# Side-chain replacements in a minibinder against antibiotic biosynthesis monooxygenase

The target is antibiotic biosynthesis monooxygenase.

Target sequence: MIARVWRGWTEPADADEYEAFVTETVFPDAKHEIADLESFEVLRRDAGGEVEFVTIARFASWDGVEAFAGEDHETAHVPDRAEELLARYEETVAHYEVRS

Starting binder sequence: SMWELYRRLPPEKQAHFLRLLARAQHYRQLAREAAGGDPELAAEYERRERKAIRRMAIELAIHAPQ

The two are predicted to dock like this:
Amino acid sequence: MIARVWRGWTEPADADEYEAFVTETVFPDAKHEIADLESFEVLRRDAGGEVEFVTIARFASWDGVEAFAGEDHETAHVPDRAEELLARYEETVAHYEVRS
Amino acid sequence: SMWELYRRLPPEKQAHFLRLLARAQHYRQLAREAAGGDPELAAEYERRERKAIRRMAIELAIHAPQ
């Protein structure tokens, strides 16, 4: 099991729209299309002048990760809609082996 | 200068930077068009312009090595 973890930040005015986009479109579509995508979580923290989002996607295999993110899976390839809503984001994506 | 840093970007990041510039210019124009009749809308477009400009600066800081 592989966890793919990524952070992005929105201005407060964009936070609800970004949350809806990732929770209702990005990950549900990916879960429908990619059998190896087992689960996802979207975490939110309102802090100061930005809203922080952490996305956690769990894949059964590296094949699932590559189906979701392509061969260059450590570089963040941000969809156009997310680019419009995010104020900033991590340029790379961390992957972890799940031990529990 | 901004343009010296731009020239150091990889080609795909140059393209991204120019898209951000075009987005900023678009929102500036929309803000000007709204300013005479809808100040809340003008202020929202100004916010979007500033966000695009800030994104351009971040791209240079991260991806334009010395």
């Amino acid at each position: 099991m592989i966890a793919r973890v990524w952070r992005g930040w929105t201005e407060p005015a964009d936070a609800d729209e970004y949350e809806a986009f990732v929770t209702e479109t990005v990950f549900p579509d990916a879960k429908h299309e990619i059998a190896d995508l087992e689960s996802f979580e979207v975490l939110r923290r309102d802090a100061g002048g930005e809203v922080e989002f952490v996305t956690i996607a769990r894949f059964a295999s590296w094949d699932g990760v590559e189906a979701f993110a392509g061969e260059d899976h450590e570089t963040a390839h941000v969809p156009d809609r997310a680019e419009e809503l995010l104020a900033r984001y991590e340029e790379t994506v961390a992957h972890y082996e799940v031990r529990s | 200068s901004m343009w010296e840093l731009y020239r150091r970007l990889p080609p795909e990041k140059q393209a991204h930077f120019l898209r951000l510039l075009a987005r900023a210019q678009h929102y500036r124009q929309l803000a000007r068009e709204a300013a005479g009749g809808d100040p809340e809308l003008a202020a929202e477009y100004e916010r979007r312009e500033r966000k695009a400009i800030r994104r351009m600066a971040i791209e240079l800081a991260i991806h334009a090595p010395q």

All structures and outcomes here are computed, not measured, so real binding may differ.

## 1. Positions 21 and 62

The first candidate changes L to N at position 21 and I to K at position 62. It is predicted to bind more strongly than the start and becomes the parent sequence.

Binder I62, in helix 3, rests against target E91; lysine keeps that contact and adds a salt bridge. Position 21, in helix 2, has no stable target contact either way. Binder R23 now reaches target E83 and E84, and binder K51 the backbone of target L85, while binder H63 loses its packing against E91. The new charge pairs plausibly help, but neither replacement can be credited alone.

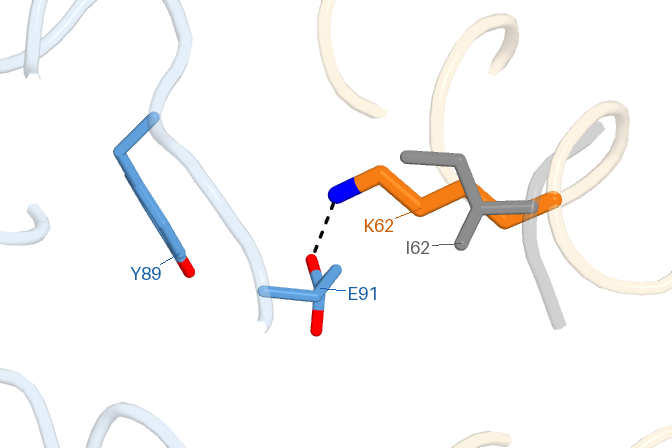
I to K at position 62 (old side chain gray, new orange), with target Y89 and E91 in blue. Throughout, dashed lines are the polar contacts of just the one model drawn; the discussion ignores those that don't recur across predictions.

## 2. Position 55

For R to F at position 55, the predicted verdict is an impaired binder, so the parent sequence stays.

The helix 3 arginine forms a salt bridge with target E83 and hydrogen bonds to target Y89 and the backbone of E83 and L86. Phenylalanine lies against target E83 and L86 through Y89, but that packing apparently cannot replace the polar bonds.

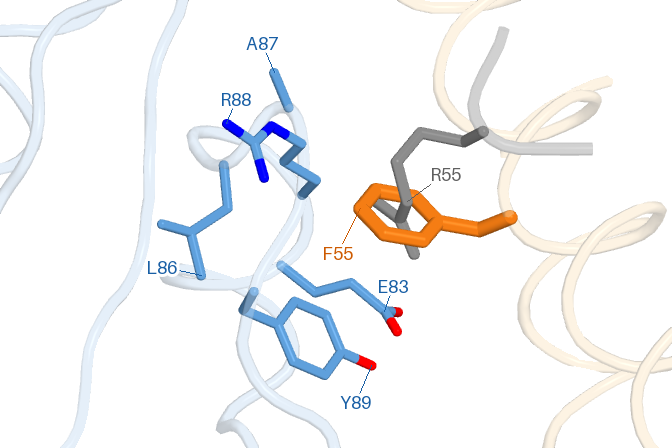
R to F at position 55, with target E83, L86, A87, R88 and Y89.

## 3. Positions 57 and 59

Changing A to F at position 57 and E to Y at position 59 leaves a far weaker predicted binder, which is dropped.

Binder A57 has no lasting target contact, and binder E59 sits near the like-charged target E91. Removing that repulsion looks attractive, but the candidate cannot be placed reliably on the target, so contacts cannot show which aromatic ring is responsible.

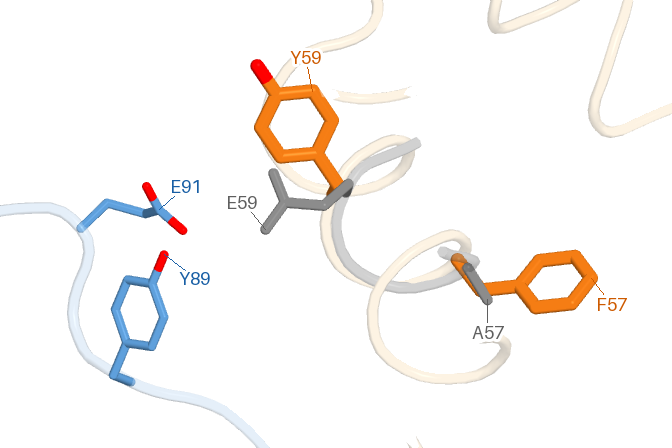
A to F at position 57 and E to Y at position 59, with target Y89 and E91.

## 4. Positions 47 and 51

With R to I at position 47 and K to Q at position 51, the complex is predicted to stay about as strong. The parent sequence is retained.

Both original helix 3 residues form salt bridges with target D14, and binder R47 also pairs with target E11. The candidate docks differently: I47 makes no stable contact, while Q51 hydrogen bonds to target E91 and the backbone of Y89. The new arrangement may compensate for the lost charge pairs.

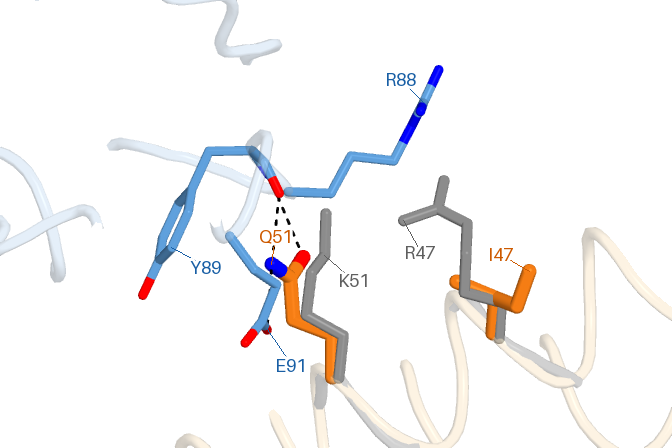
R to I at position 47 and K to Q at position 51, with the old binder laid onto the new pose beside target R88, Y89 and E91.

## 5. Position 55

This candidate takes the parent sequence and changes R to I at position 55. It is predicted to bind far more weakly and is discarded.

No dependable binding arrangement emerges. A short, branched hydrocarbon cannot reproduce arginine's polar bonds to target E83 and L86, which probably explains the loss.

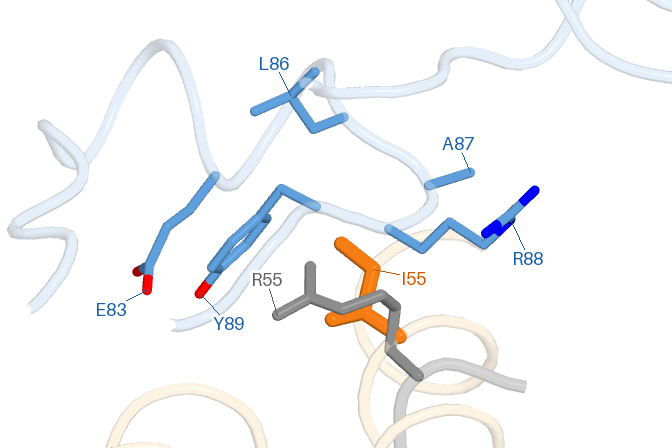
R to I at position 55, with target E83, L86, A87, R88 and Y89.

## 6. Position 55

For R to K at position 55, the computed verdict is a greatly improved binder, which becomes the parent sequence.

Lysine preserves the salt bridge to target E83, the hydrogen bonds to the E83 and L86 backbone, and the packing against A87. It loses the bond to target Y89, so the contacts do not explain the gain. Its compact ammonium group may fit among the backbone carbonyls better than arginine's broad guanidinium.

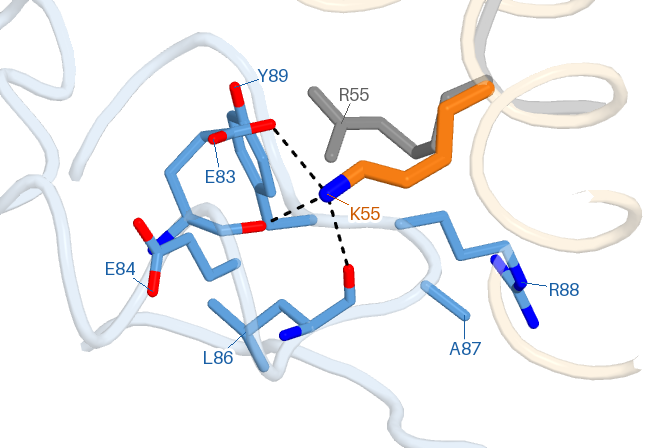
R to K at position 55, with target E83, E84, L86, A87, R88 and Y89.

## 7. Positions 13 and 55

Changing K to N at position 13 and K to W at position 55 leaves the binder far weaker in prediction. Neither replacement is kept.

In the parent sequence, K13 in helix 2 pairs with target E91, and K55 with target E83. The candidate removes both charges, adds a bulky ring and has no reliable docking. Either change could be responsible.

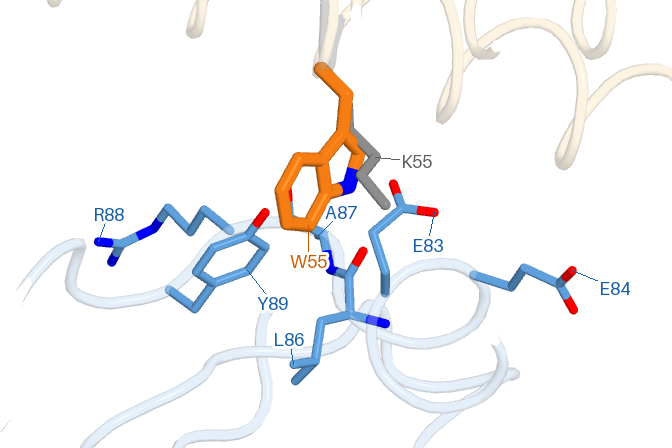
K to W at position 55, laid onto the earlier pose, with target E83, E84, L86, A87, R88 and Y89.

## 8. Position 54

Owing to R to L at position 54, the modelled complex weakens sharply, and arginine stays.

Binder R54, in helix 3, only grazes target E11, yet the candidate cannot be positioned with confidence. So slight a contact does not explain the loss, though positive charge near this acidic patch may matter.

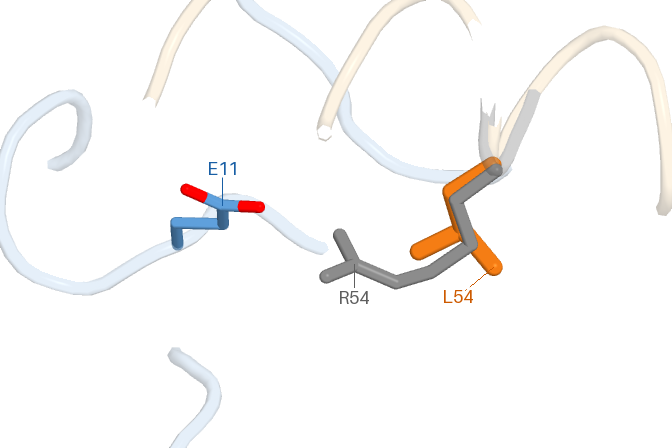
R to L at position 54, laid onto the earlier pose, with target E11.

## 9. Positions 16 and 21

This candidate combines H to R at position 16 with N to L at position 21. It is expected to bind far more weakly than the parent sequence and is set aside.

At position 16, in helix 2, a hydrogen bond to target E83 becomes a salt bridge. Position 21 regains its starting leucine and still lacks a stable contact. Binder Y27 gains a hydrogen bond to target E84, while binder K51 loses its bond to the target L85 backbone. The two replacements cannot be separated, but an added salt bridge evidently guarantees nothing.

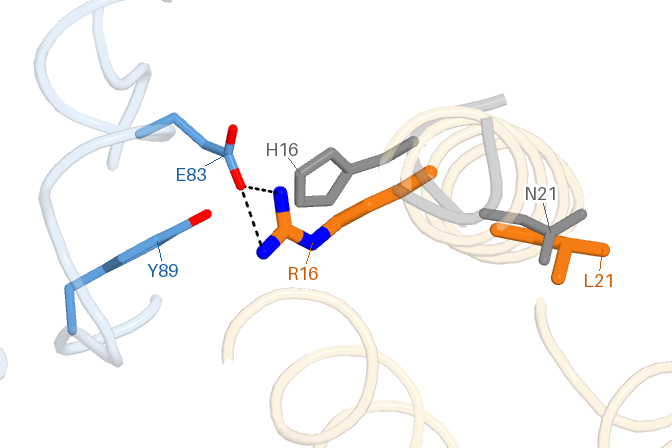
H to R at position 16 and N to L at position 21, with target E83 and Y89.

## 10. Position 51

For K to R at position 51, the prediction is an impaired binder, so lysine remains.

Arginine keeps the salt bridge to target D14 and adds another to E11. However, lysine hydrogen bonds to the backbone of target E84 and L85, whereas arginine holds only that of E84. The backbone fit may matter more than extra charge pairing.

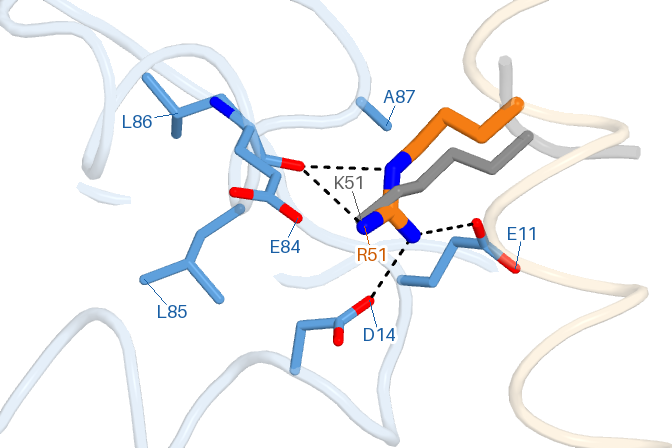
K to R at position 51, with target E11, D14, E84, L85, L86 and A87.

## 11. Position 23

Changing R to M at position 23 leaves a weaker predicted binder, which is not carried forward.

Binder R23, in helix 2, forms a salt bridge with target E83 and leans against E84. Methionine touches both but is uncharged. New contacts from binder H16 to target Y89 and binder L20 to target E83 apparently do not compensate.

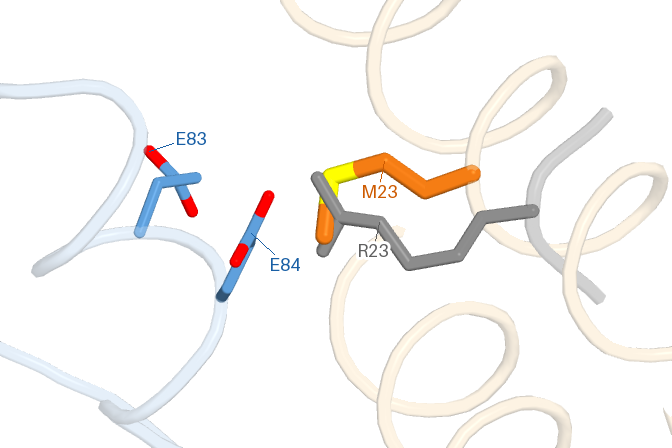
R to M at position 23, with target E83 and E84.

## 12. Position 23

With R to K at position 23, the complex is predicted to weaken greatly, and the parent sequence stands.

Lysine keeps the charge but loses the salt bridge to target E83 and only brushes E84. Binder K51 also loses its bond to the target L85 backbone. Arginine's reach and shape seem to matter beyond its charge.

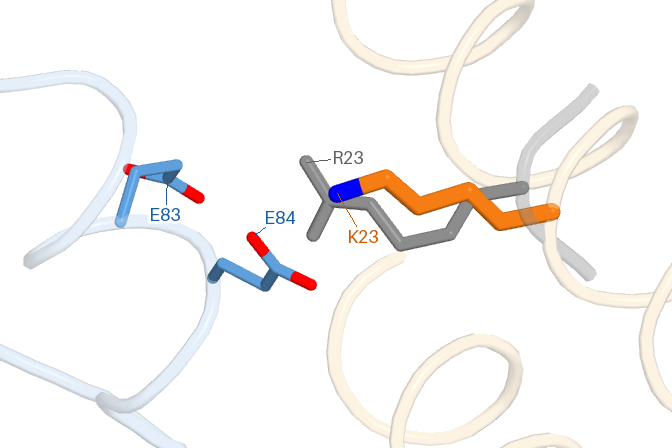
R to K at position 23, with target E83 and E84.

## 13. Position 23

This candidate carries R to E at position 23. It is computed to be a far weaker binder and is rejected.

Glutamate makes no lasting target contact, probably because target E83 and E84, arginine's former partners, repel it. The bond from binder K51 to the target L85 backbone again disappears.

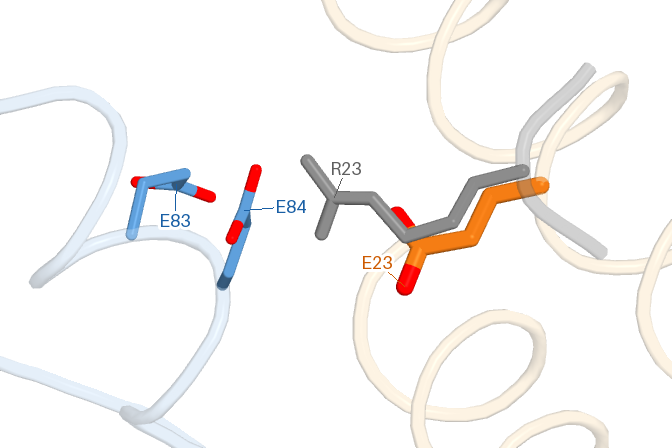
R to E at position 23, with target E83 and E84.

## 14. Position 13

For K to R at position 13, the predicted verdict is an improved binder, which becomes the parent sequence.

Both side chains form a salt bridge with target E91, and binder H63 now rests against that glutamate again. Arginine may offer better pairing geometry, although the contacts change little.

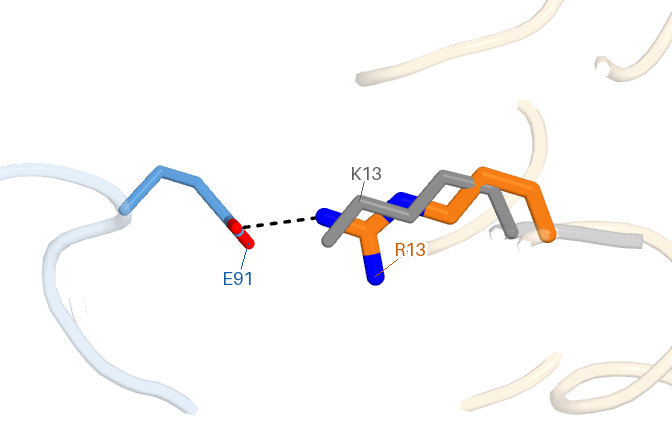
K to R at position 13, with target E91.

## 15. Position 55

Changing K to Q at position 55 leaves a far weaker binder in prediction, so lysine is kept.

Glutamine retains the hydrogen bond to the target L86 backbone but loses the bonds to target E83 and the packing against A87. Polarity without positive charge appears insufficient here.

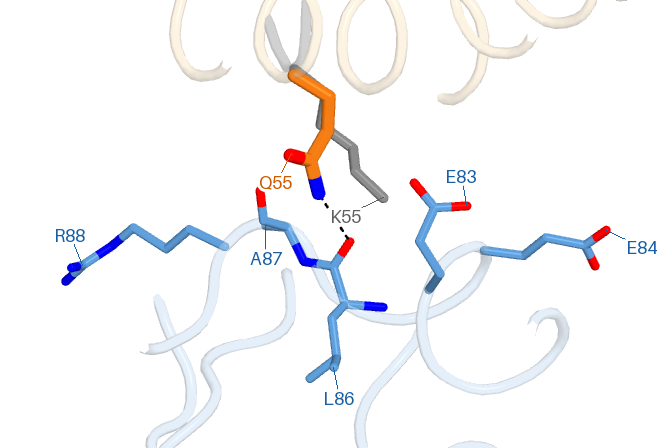
K to Q at position 55, with target E83, E84, L86, A87 and R88.

## 16. Position 23

Owing to R to H at position 23, the modelled complex weakens, and arginine is retained.

Histidine, shorter and mostly neutral, only skims target D80, E83 and E84, so the missing salt bridge is a likely cause. Among other shifts, binder K62 loses its bond to the target Y89 backbone, while binder H63 gains one to target E91.

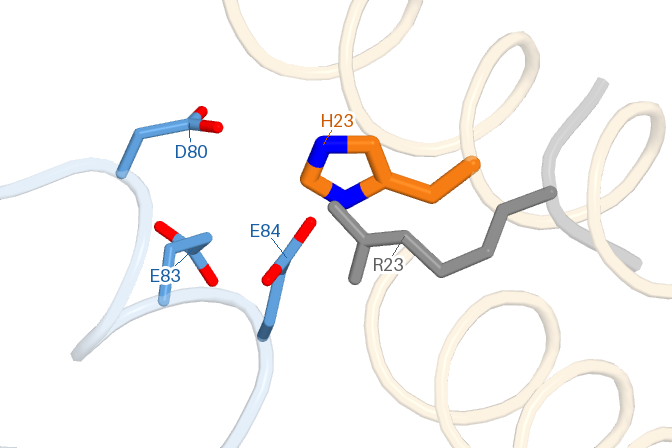
R to H at position 23, with target D80, E83 and E84.

## The final design and what the target favors

The best design is candidate 14, predicted to bind far better than the start. It carries K to R at position 13, L to N at position 21, R to K at position 55 and I to K at position 62.

Final sequence: SMWELYRRLPPERQAHFLRLNARAQHYRQLAREAAGGDPELAAEYERRERKAIRKMAIELAKHAPQ

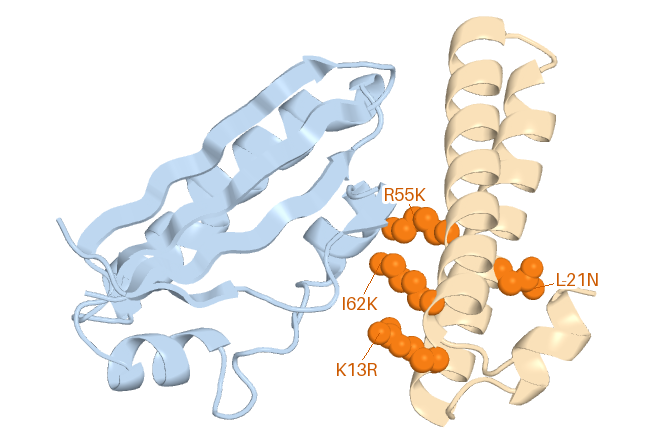
The final complex, with the target pale blue, the binder pale orange and side chains that differ from the start as orange spheres.

The predictions favor positive side chains on helices 2 and 3, each matched in shape to its acidic site. Lysine is preferred at binder positions 51 and 55, where it pairs with target D14 and E83 respectively and bonds to the backbone from E83 to L86. Arginine is preferred at position 23, against target E83 and E84, and at position 13, against target E91. It is also worth keeping at position 54, near target E11. Binder H16, R47, K62 and H63 add contacts, although their individual worth, like that of N21, is untested.

The predictions argue against uncharged residues at positions 23, 54 and 55, against an acid at position 23, and against treating lysine and arginine as interchangeable.